# Mutating a nanobody against a cyclic-phosphate processing Receiver domain-containing protein

Target sequence: MKVFLDDERATPEGWVRTYWPEEVIALLENGQVTELSLDHDLGDDAHGTGYTVLLWLEEQVATRGFVPPLLKVHSANSSARVKMEAAIASIARLAGRMG

Starting nanobody, numbered sequentially: EVQLVESGGGVVQPGGSLRLSCAASGFTISKYKMYWYRQAAGIERELIASIFEDGQTIYVDSVKGRFTISRDNSENTMYLQMNSLRAEDTGLYYCAAAIKSGSRRKSYWGQGTLVTVSS

This is the structural model for those sequences.
């Protein structure tokens, strides 16, 4: 399944809408996510951000060899996008080493 | 006015069952994604299950196969059937809804219902 984390934008056709990082993490743990597209800023501070998901993924790839989905960022927040792209690059490097 | 009221918590032995209810008012539950969370003492609140607007369900691995989320749209009520309960299931159980407020989504929460699994 293709998962879209956003609390505002219309969900692309064929994608599953999520609002909060913990929803995305639950779906990732179920092992059915093939693509993940992340916003950073979500509507409720208590849930965290799209970056929360990437930090979780990085740890799982590093510690247990979790196979990450195809990762994309669709945030308009340019500073968040920079750190999220850096995390995606780190995840890809870790996944290649864990091979 | 959005309100969520949980009920059905109690004390049960390991292996037992409980059914929690989440009565909603001020919105139609079938129009929004709904959630069950739980919080054990000294731990962050964790998602355990959700039900999509179209009725699809998600469970975290720790409850998968033991818990079932459902809803009755005519009663505007969501349920959590909990089977094969374990001590680690002890905690305060909250229902929540992701409701549009302006251009963004916000979480609305009930007060919680206490589940104690004790041997």

All structures and outcomes here are computed, not measured.

## Lys33 to Arg, Lys100 to Leu

The binder's Lys33, in CDR1, hydrogen-bonds to the target's Arg17 backbone, rests against Tyr19 and salt-bridges Glu23. Lys100, in CDR3, has no steady partner. If both mutations are introduced, the predicted verdict for binding is improvement, and this variant becomes the running best.

Arg33 keeps the same partners, Leu100 stays unengaged, and binder Tyr35 gains a hydrogen bond to target Trp20. Arginine's broad guanidinium group may bridge backbone and carboxylate better, but neither mutation is tested alone.

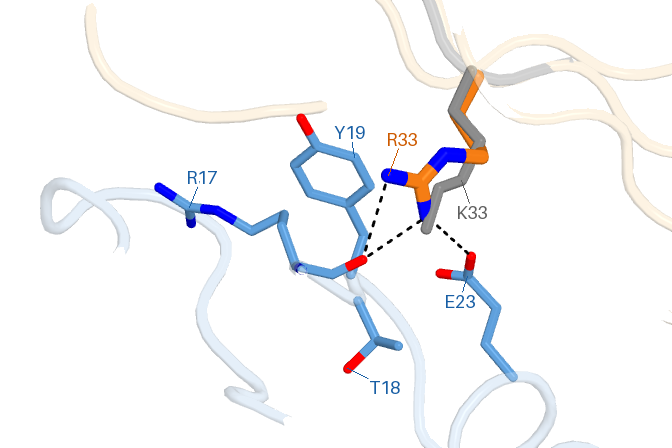
Lys33 to Arg (old side chain gray, new orange) beside target Arg17, Tyr19 and Glu23 (blue). The close-ups each come from a single predicted structure, whose polar contacts are dashed; the description keeps to bonds found in a majority of the models.

## Ala98 to Leu, Ile99 to Thr

In CDR3, Ala98 lies against target Tyr19 and Trp20, while Ile99 makes no lasting contact. With these mutations, the binder appears in the model to bind less tightly.

Leu98 retains only Tyr19, which Thr99 grazes. Binder Tyr35 loses its hydrogen bond to target Trp20, and binder Tyr37 leaves target Glu22. These losses may outweigh small gains elsewhere.

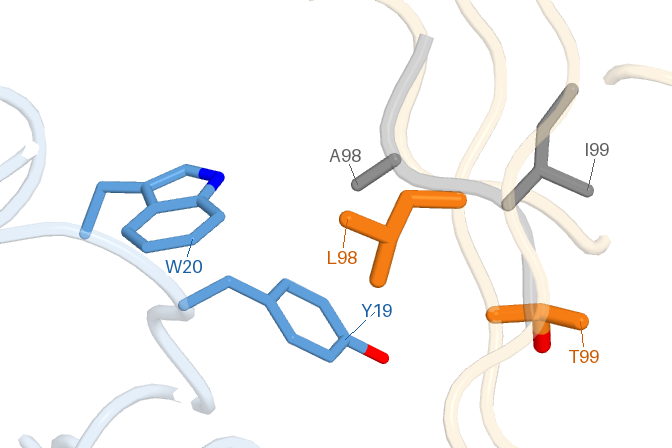
Ala98 to Leu and Ile99 to Thr, with target Tyr19 and Trp20.

## Gln56 to Leu, Arg105 to Lys

Gln56 in CDR2 has no regular partner; Arg105 in CDR3 leans on target Asp7, Tyr19 and Trp20. If the binder undergoes both mutations, its complex is expected to form less readily.

Leu56 brushes target Leu27. Lys105 keeps arginine's neighbors and adds hydrogen bonds to the target backbone at Asp7 and Leu42. However, binder Tyr35 and Ala98 both leave Trp20, which may be the greater cost here.

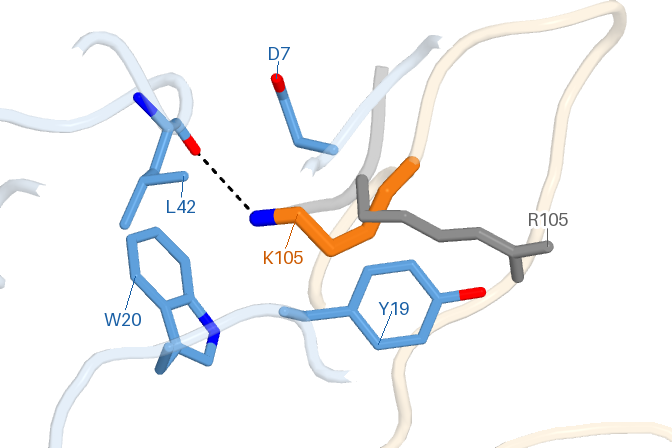
Arg105 to Lys, with target Asp7, Tyr19, Trp20 and Leu42.

## Arg33 to Tyr, Tyr59 to Asn, Ala98 to Lys, Ser107 to Met

Binder Arg33 holds target Arg17, Tyr19 and Glu23, and Tyr59 in CDR2 grazes Asn30. In CDR3, Ala98 meets target Tyr19 and Trp20, while Ser107 hydrogen-bonds to Asp44 and His47. For this combination, predicted binding is far lower.

The model finds no reliable placement. Removing the salt bridge to Glu23 and crowding a charge against aromatic rings are both plausible causes.

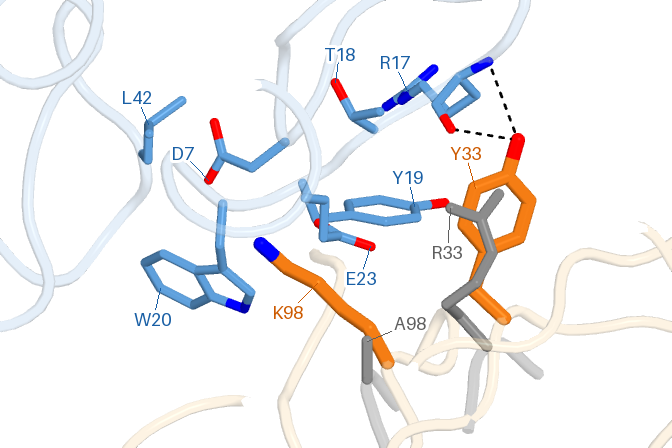
Arg33 to Tyr and Ala98 to Lys, with target Arg17, Tyr19, Trp20 and Glu23.

## Arg104 to Lys, Ser107 to Val

Arg104 in CDR3 salt-bridges target Asp7 and Glu8 and hydrogen-bonds to the Asp41 backbone; Ser107 bonds to target Asp44 and His47. Per the model, this pair probably lowers affinity sharply.

Lys104 makes no stable contact despite keeping the charge, suggesting that arginine's reach and geometry matter. Val107 settles against target Trp20, which binder Tyr35 and Ala98 lose.

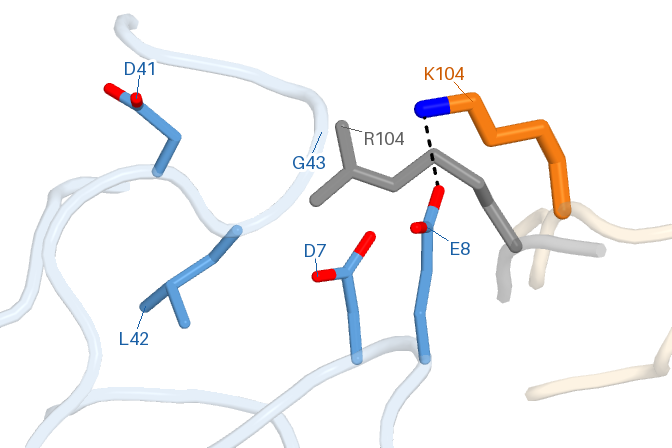
Arg104 to Lys, with target Asp7, Glu8 and Asp41.

## Ala98 to Ile, Arg104 to Asn

Binder Ala98 sits against target Tyr19 and Trp20, and Arg104 pairs with target Asp7 and Glu8. When these mutations are introduced into the running best, computed binding declines steeply.

No dependable binding geometry emerges. Short, neutral asparagine cannot replace the salt bridges, and beta-branched isoleucine may fit poorly beside the rings.

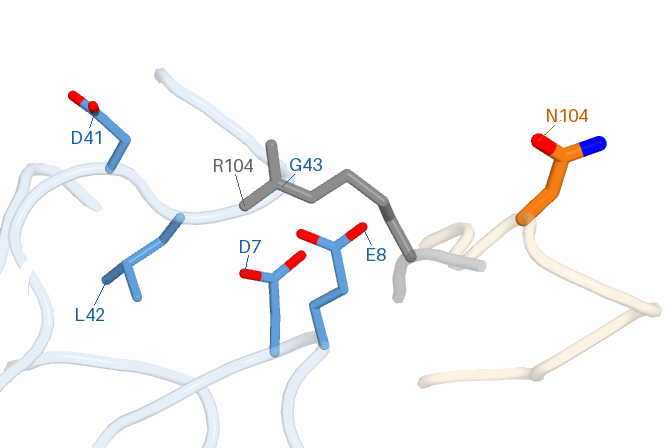
Arg104 to Asn, overlaid on the earlier design's pose, with target Asp7, Glu8 and Asp41.

## Glu53 to Asp, Ser107 to Lys

Glu53 in CDR2 skims target Tyr19, and binder Ser107 hydrogen-bonds to Asp44 and His47. If both mutations are introduced, the predicted verdict is severe impairment.

The complex is too uncertain to read contacts from. A long, positive lysine may not fit where serine does, though Asp53 could contribute.

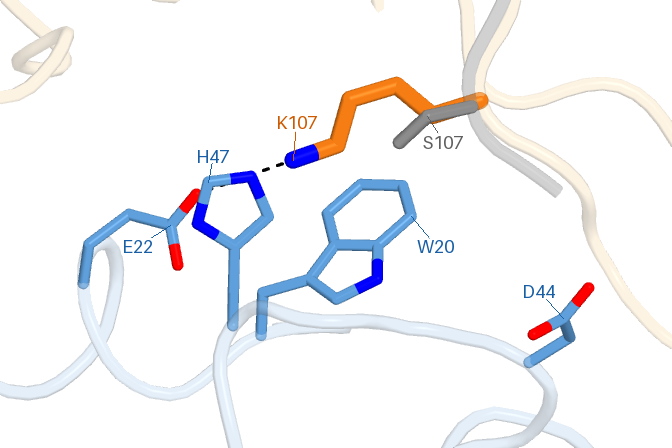
Ser107 to Lys, with target Trp20, Glu22, Asp44 and His47.

## Tyr35 to His, Arg105 to Ile

Tyr35 in CDR1 touches and hydrogen-bonds to target Trp20 and Glu23; binder Arg105 lies along Asp7, Tyr19 and Trp20. With these mutations, the modelled binder appears to bind much less tightly.

Its position is unresolved. Histidine may fall short of tyrosine's partners, while isoleucine removes a positive charge near Asp7.

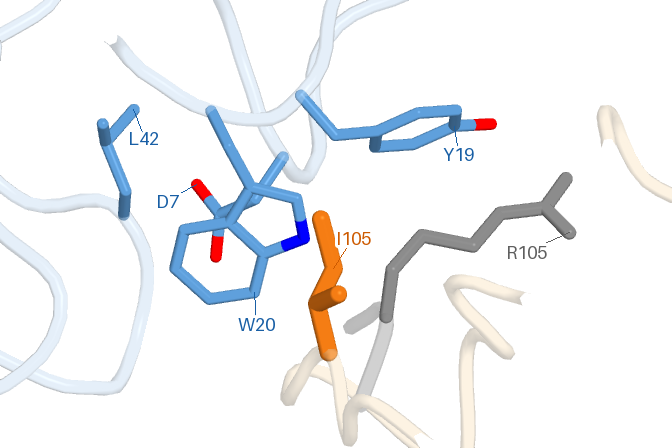
Arg105 to Ile, with target Asp7, Tyr19 and Trp20.

## Gln56 to Leu, Ile99 to Thr

Neither Gln56 in CDR2 nor Ile99 in CDR3 steadily touches the target. If the binder undergoes both mutations, its complex is predicted to form more readily. Both are carried forward.

Leu56 grazes target Met1 and Leu27, and Thr99 grazes Tyr19. Binder Leu100 now meets target Glu8 and hydrogen-bonds through its backbone to Tyr19, while binder Arg105 gains a backbone bond with Asp7. A reseated CDR3 may offset lost contacts with target Trp20. Each mutation has appeared in a losing pair, so context seems to matter.

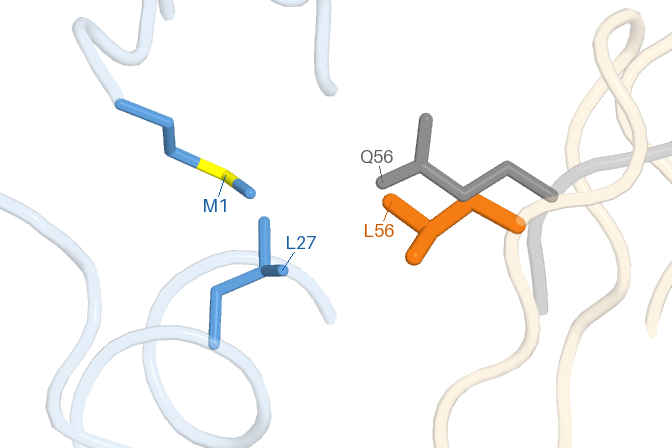
Gln56 to Leu, with target Met1 and Leu27.

## Tyr35 to Asn, Leu56 to Tyr, Thr99 to Leu, Leu100 to Asp

Binder Tyr35 bonds to target Glu23, and Leu100 engages target Glu8 and Tyr19. Leu56 lightly touches target Met1 and Leu27, as Thr99 does Tyr19. For this set, computed binding is much lower.

No convincing arrangement is found. Asp100 may be repelled by Glu8, and Asn35 is probably too short to reach Glu23.

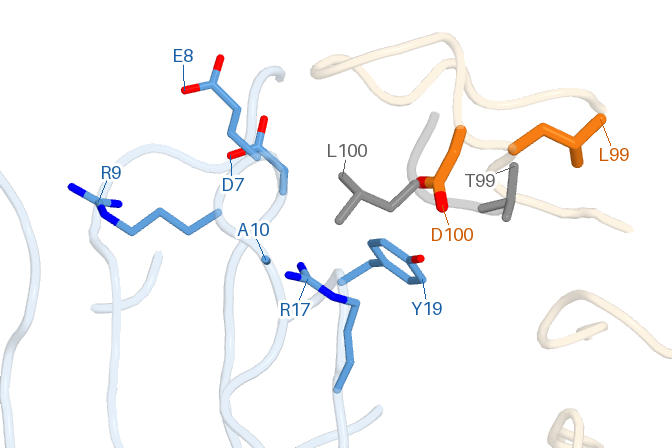
Leu100 to Asp and Thr99 to Leu, overlaid on the earlier design's pose, with target Asp7, Glu8, Arg17 and Tyr19.

## Phe52 to Tyr, Tyr59 to His, Ala98 to Pro, Thr99 to Ile

In CDR2, Phe52 rests on target Val16 and Tyr59 skims Ala26. Binder Ala98 and, faintly, Thr99 touch target Tyr19. Per the model, these mutations probably lower affinity greatly.

The binder cannot be placed with confidence. Proline may distort CDR3, but its effect cannot be separated from the others.

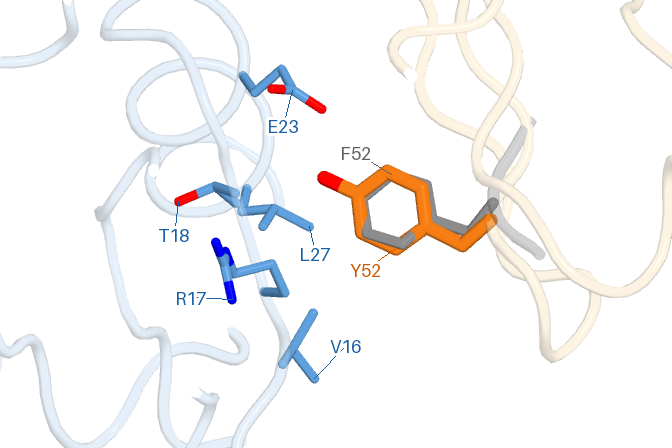
Phe52 to Tyr, with target Val16, Thr18 and Leu27.

## Ser103 to Gly

Ser103 in CDR3 only brushes target Glu8. When glycine is introduced into the running best, predicted binding improves, and the mutation is kept.

Gly103 makes marginal contact with target Asp7 and Glu8, while binder Leu100 gains packing against Arg17 and Tyr19. Glycine's backbone freedom probably lets the loop settle closer.

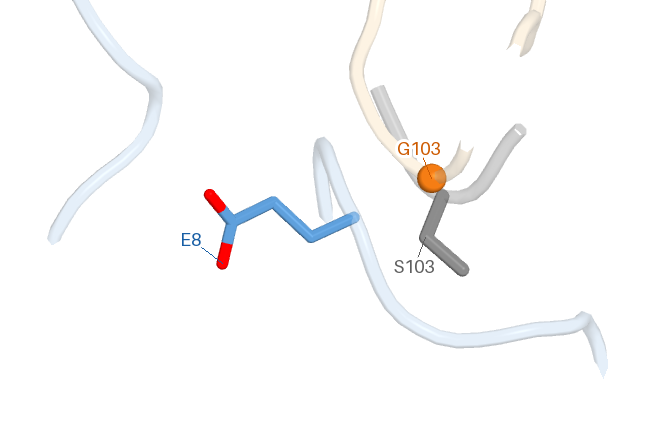
Ser103 to Gly, with target Glu8.

## Phe52 to Gln

Phe52 in CDR2 covers target Val16. If glutamine is introduced, the computed verdict for binding is impairment.

Gln52 scarcely reaches Val16, and binder Ile58 loses target Glu23. Although binder Arg104 gains a salt bridge to Glu8, a polar amide seems a poor substitute for a ring on this hydrophobic patch.

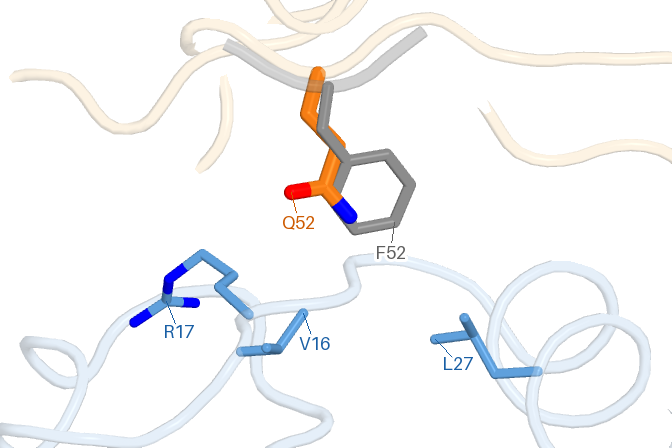
Phe52 to Gln, with target Val16, Arg17 and Leu27.

## Asp54 to Asn, Ala98 to Leu, Arg105 to Lys, Ser107 to Glu

Asp54 in CDR2 and, by now, Ser107 lack steady partners. Binder Ala98 touches target Tyr19, and Arg105 engages target Asp7, Tyr19, Trp20 and the Leu42 backbone. With these mutations, the binder is predicted to bind more tightly, and all are carried forward.

Leu98 spans Tyr19 and Trp20, Lys105 salt-bridges Asp7, Glu107 grazes Trp20, and Asn54 stays free. Binder Tyr35 regains Trp20, while Tyr37 shifts from target Glu22 to His47. Leu98 and Lys105 each appear in earlier losing variants; the altered CDR3 may accommodate them better, though no single mutation can take the credit.

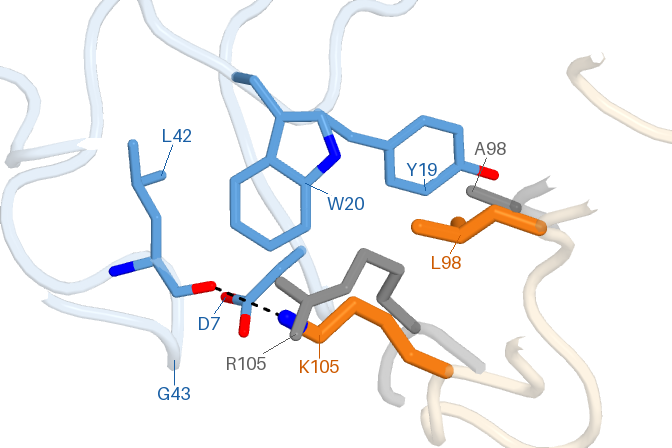
Arg105 to Lys and Ala98 to Leu, with target Asp7, Tyr19, Trp20 and Leu42.

## Arg33 to Thr

Arg33 in CDR1 bonds to the target's Arg17 backbone, lies against Tyr19 and salt-bridges Glu23. If the binder undergoes this mutation, its complex is expected to form far less readily.

Thr33 hardly reaches Tyr19 or Glu23, and both the hydrogen bond and salt bridge vanish. Since the mutation comes alone, it strongly suggests that this position needs length and positive charge.

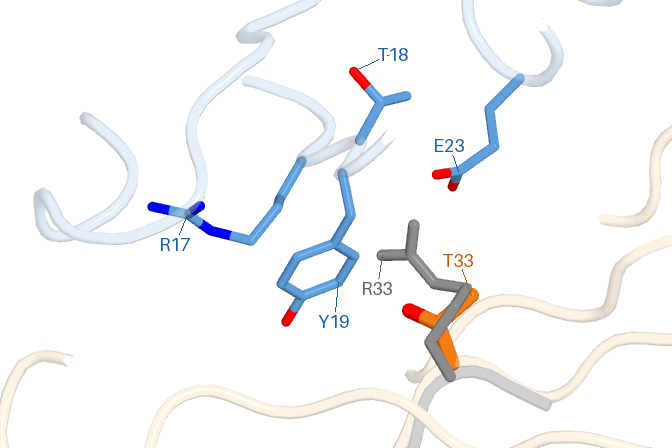
Arg33 to Thr, with target Arg17, Tyr19 and Glu23.

## Tyr35 to Arg, Phe52 to Trp

Binder Tyr35 contacts target Trp20 and hydrogen-bonds to Glu23; Phe52 covers target Val16, Thr18 and Leu27. For this pair, predicted binding is far lower.

The model gives no trustworthy complex. Tryptophan may overfill the patch, and flexible arginine may fail to reproduce tyrosine's packing.

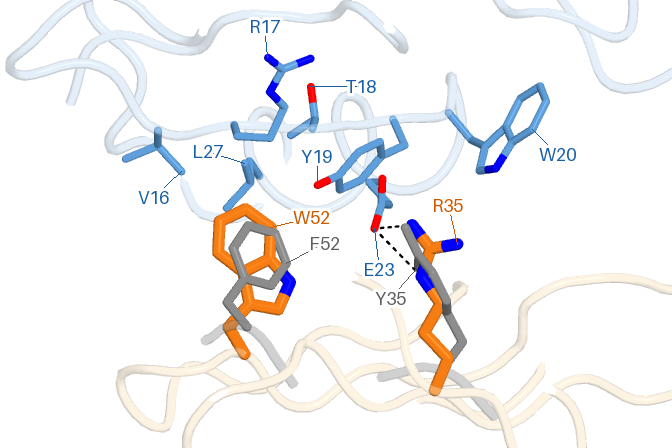
Phe52 to Trp and Tyr35 to Arg, with target Val16, Trp20, Glu23 and Leu27.

## The resulting design and what the target favors

The overall best is the variant that adds Asn54, Leu98, Lys105 and Glu107 to the retained Arg33, Leu56, Thr99, Leu100 and Gly103. It is predicted to bind far better than the start, with a confidently modelled interface.

Final sequence: EVQLVESGGGVVQPGGSLRLSCAASGFTISKYRMYWYRQAAGIERELIASIFENGLTIYVDSVKGRFTISRDNSENTMYLQMNSLRAEDTGLYYCAALTLSGGRKKEYWGQGTLVTVSS

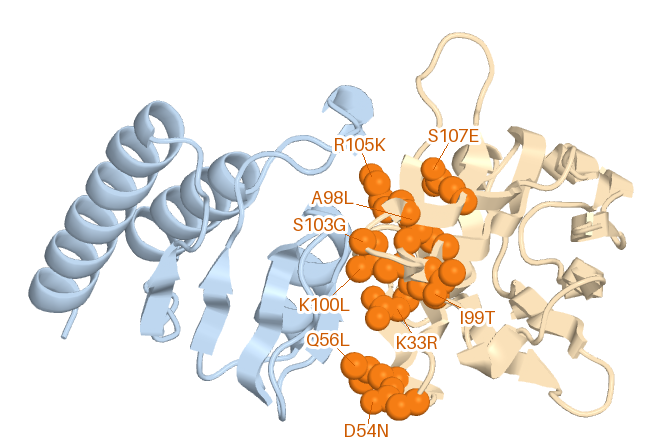
The final complex, with the target pale blue, the binder pale orange and side chains differing from the start as orange spheres.

The predictions favor a binder that surrounds target Tyr19 and Trp20 while pairing with nearby acids. Single mutations give the clearest preferences: a long, positive arginine at binder position 33 for target Glu23 and the Arg17 backbone, a hydrophobic phenylalanine at 52 over Val16, and a flexible glycine at 103.

Combined mutations more tentatively favor binder Tyr35 for its hydrogen bond to Glu23, leucines at 98 and 100 against the target's aromatic patch, and a long cation at 105 beside Asp7. The binder's Tyr37, Leu47, Ile58 and Lys64 complete the interface but are untested.

The predictions discourage shortening residue 33, making 52 polar, replacing Tyr35 or placing an acid at 100. Both variants replacing binder Arg104 also fare badly, although it is not among the final design's main contacts. Choices at 98, 105 and 107 seem to depend on the rest of CDR3 and are best judged together.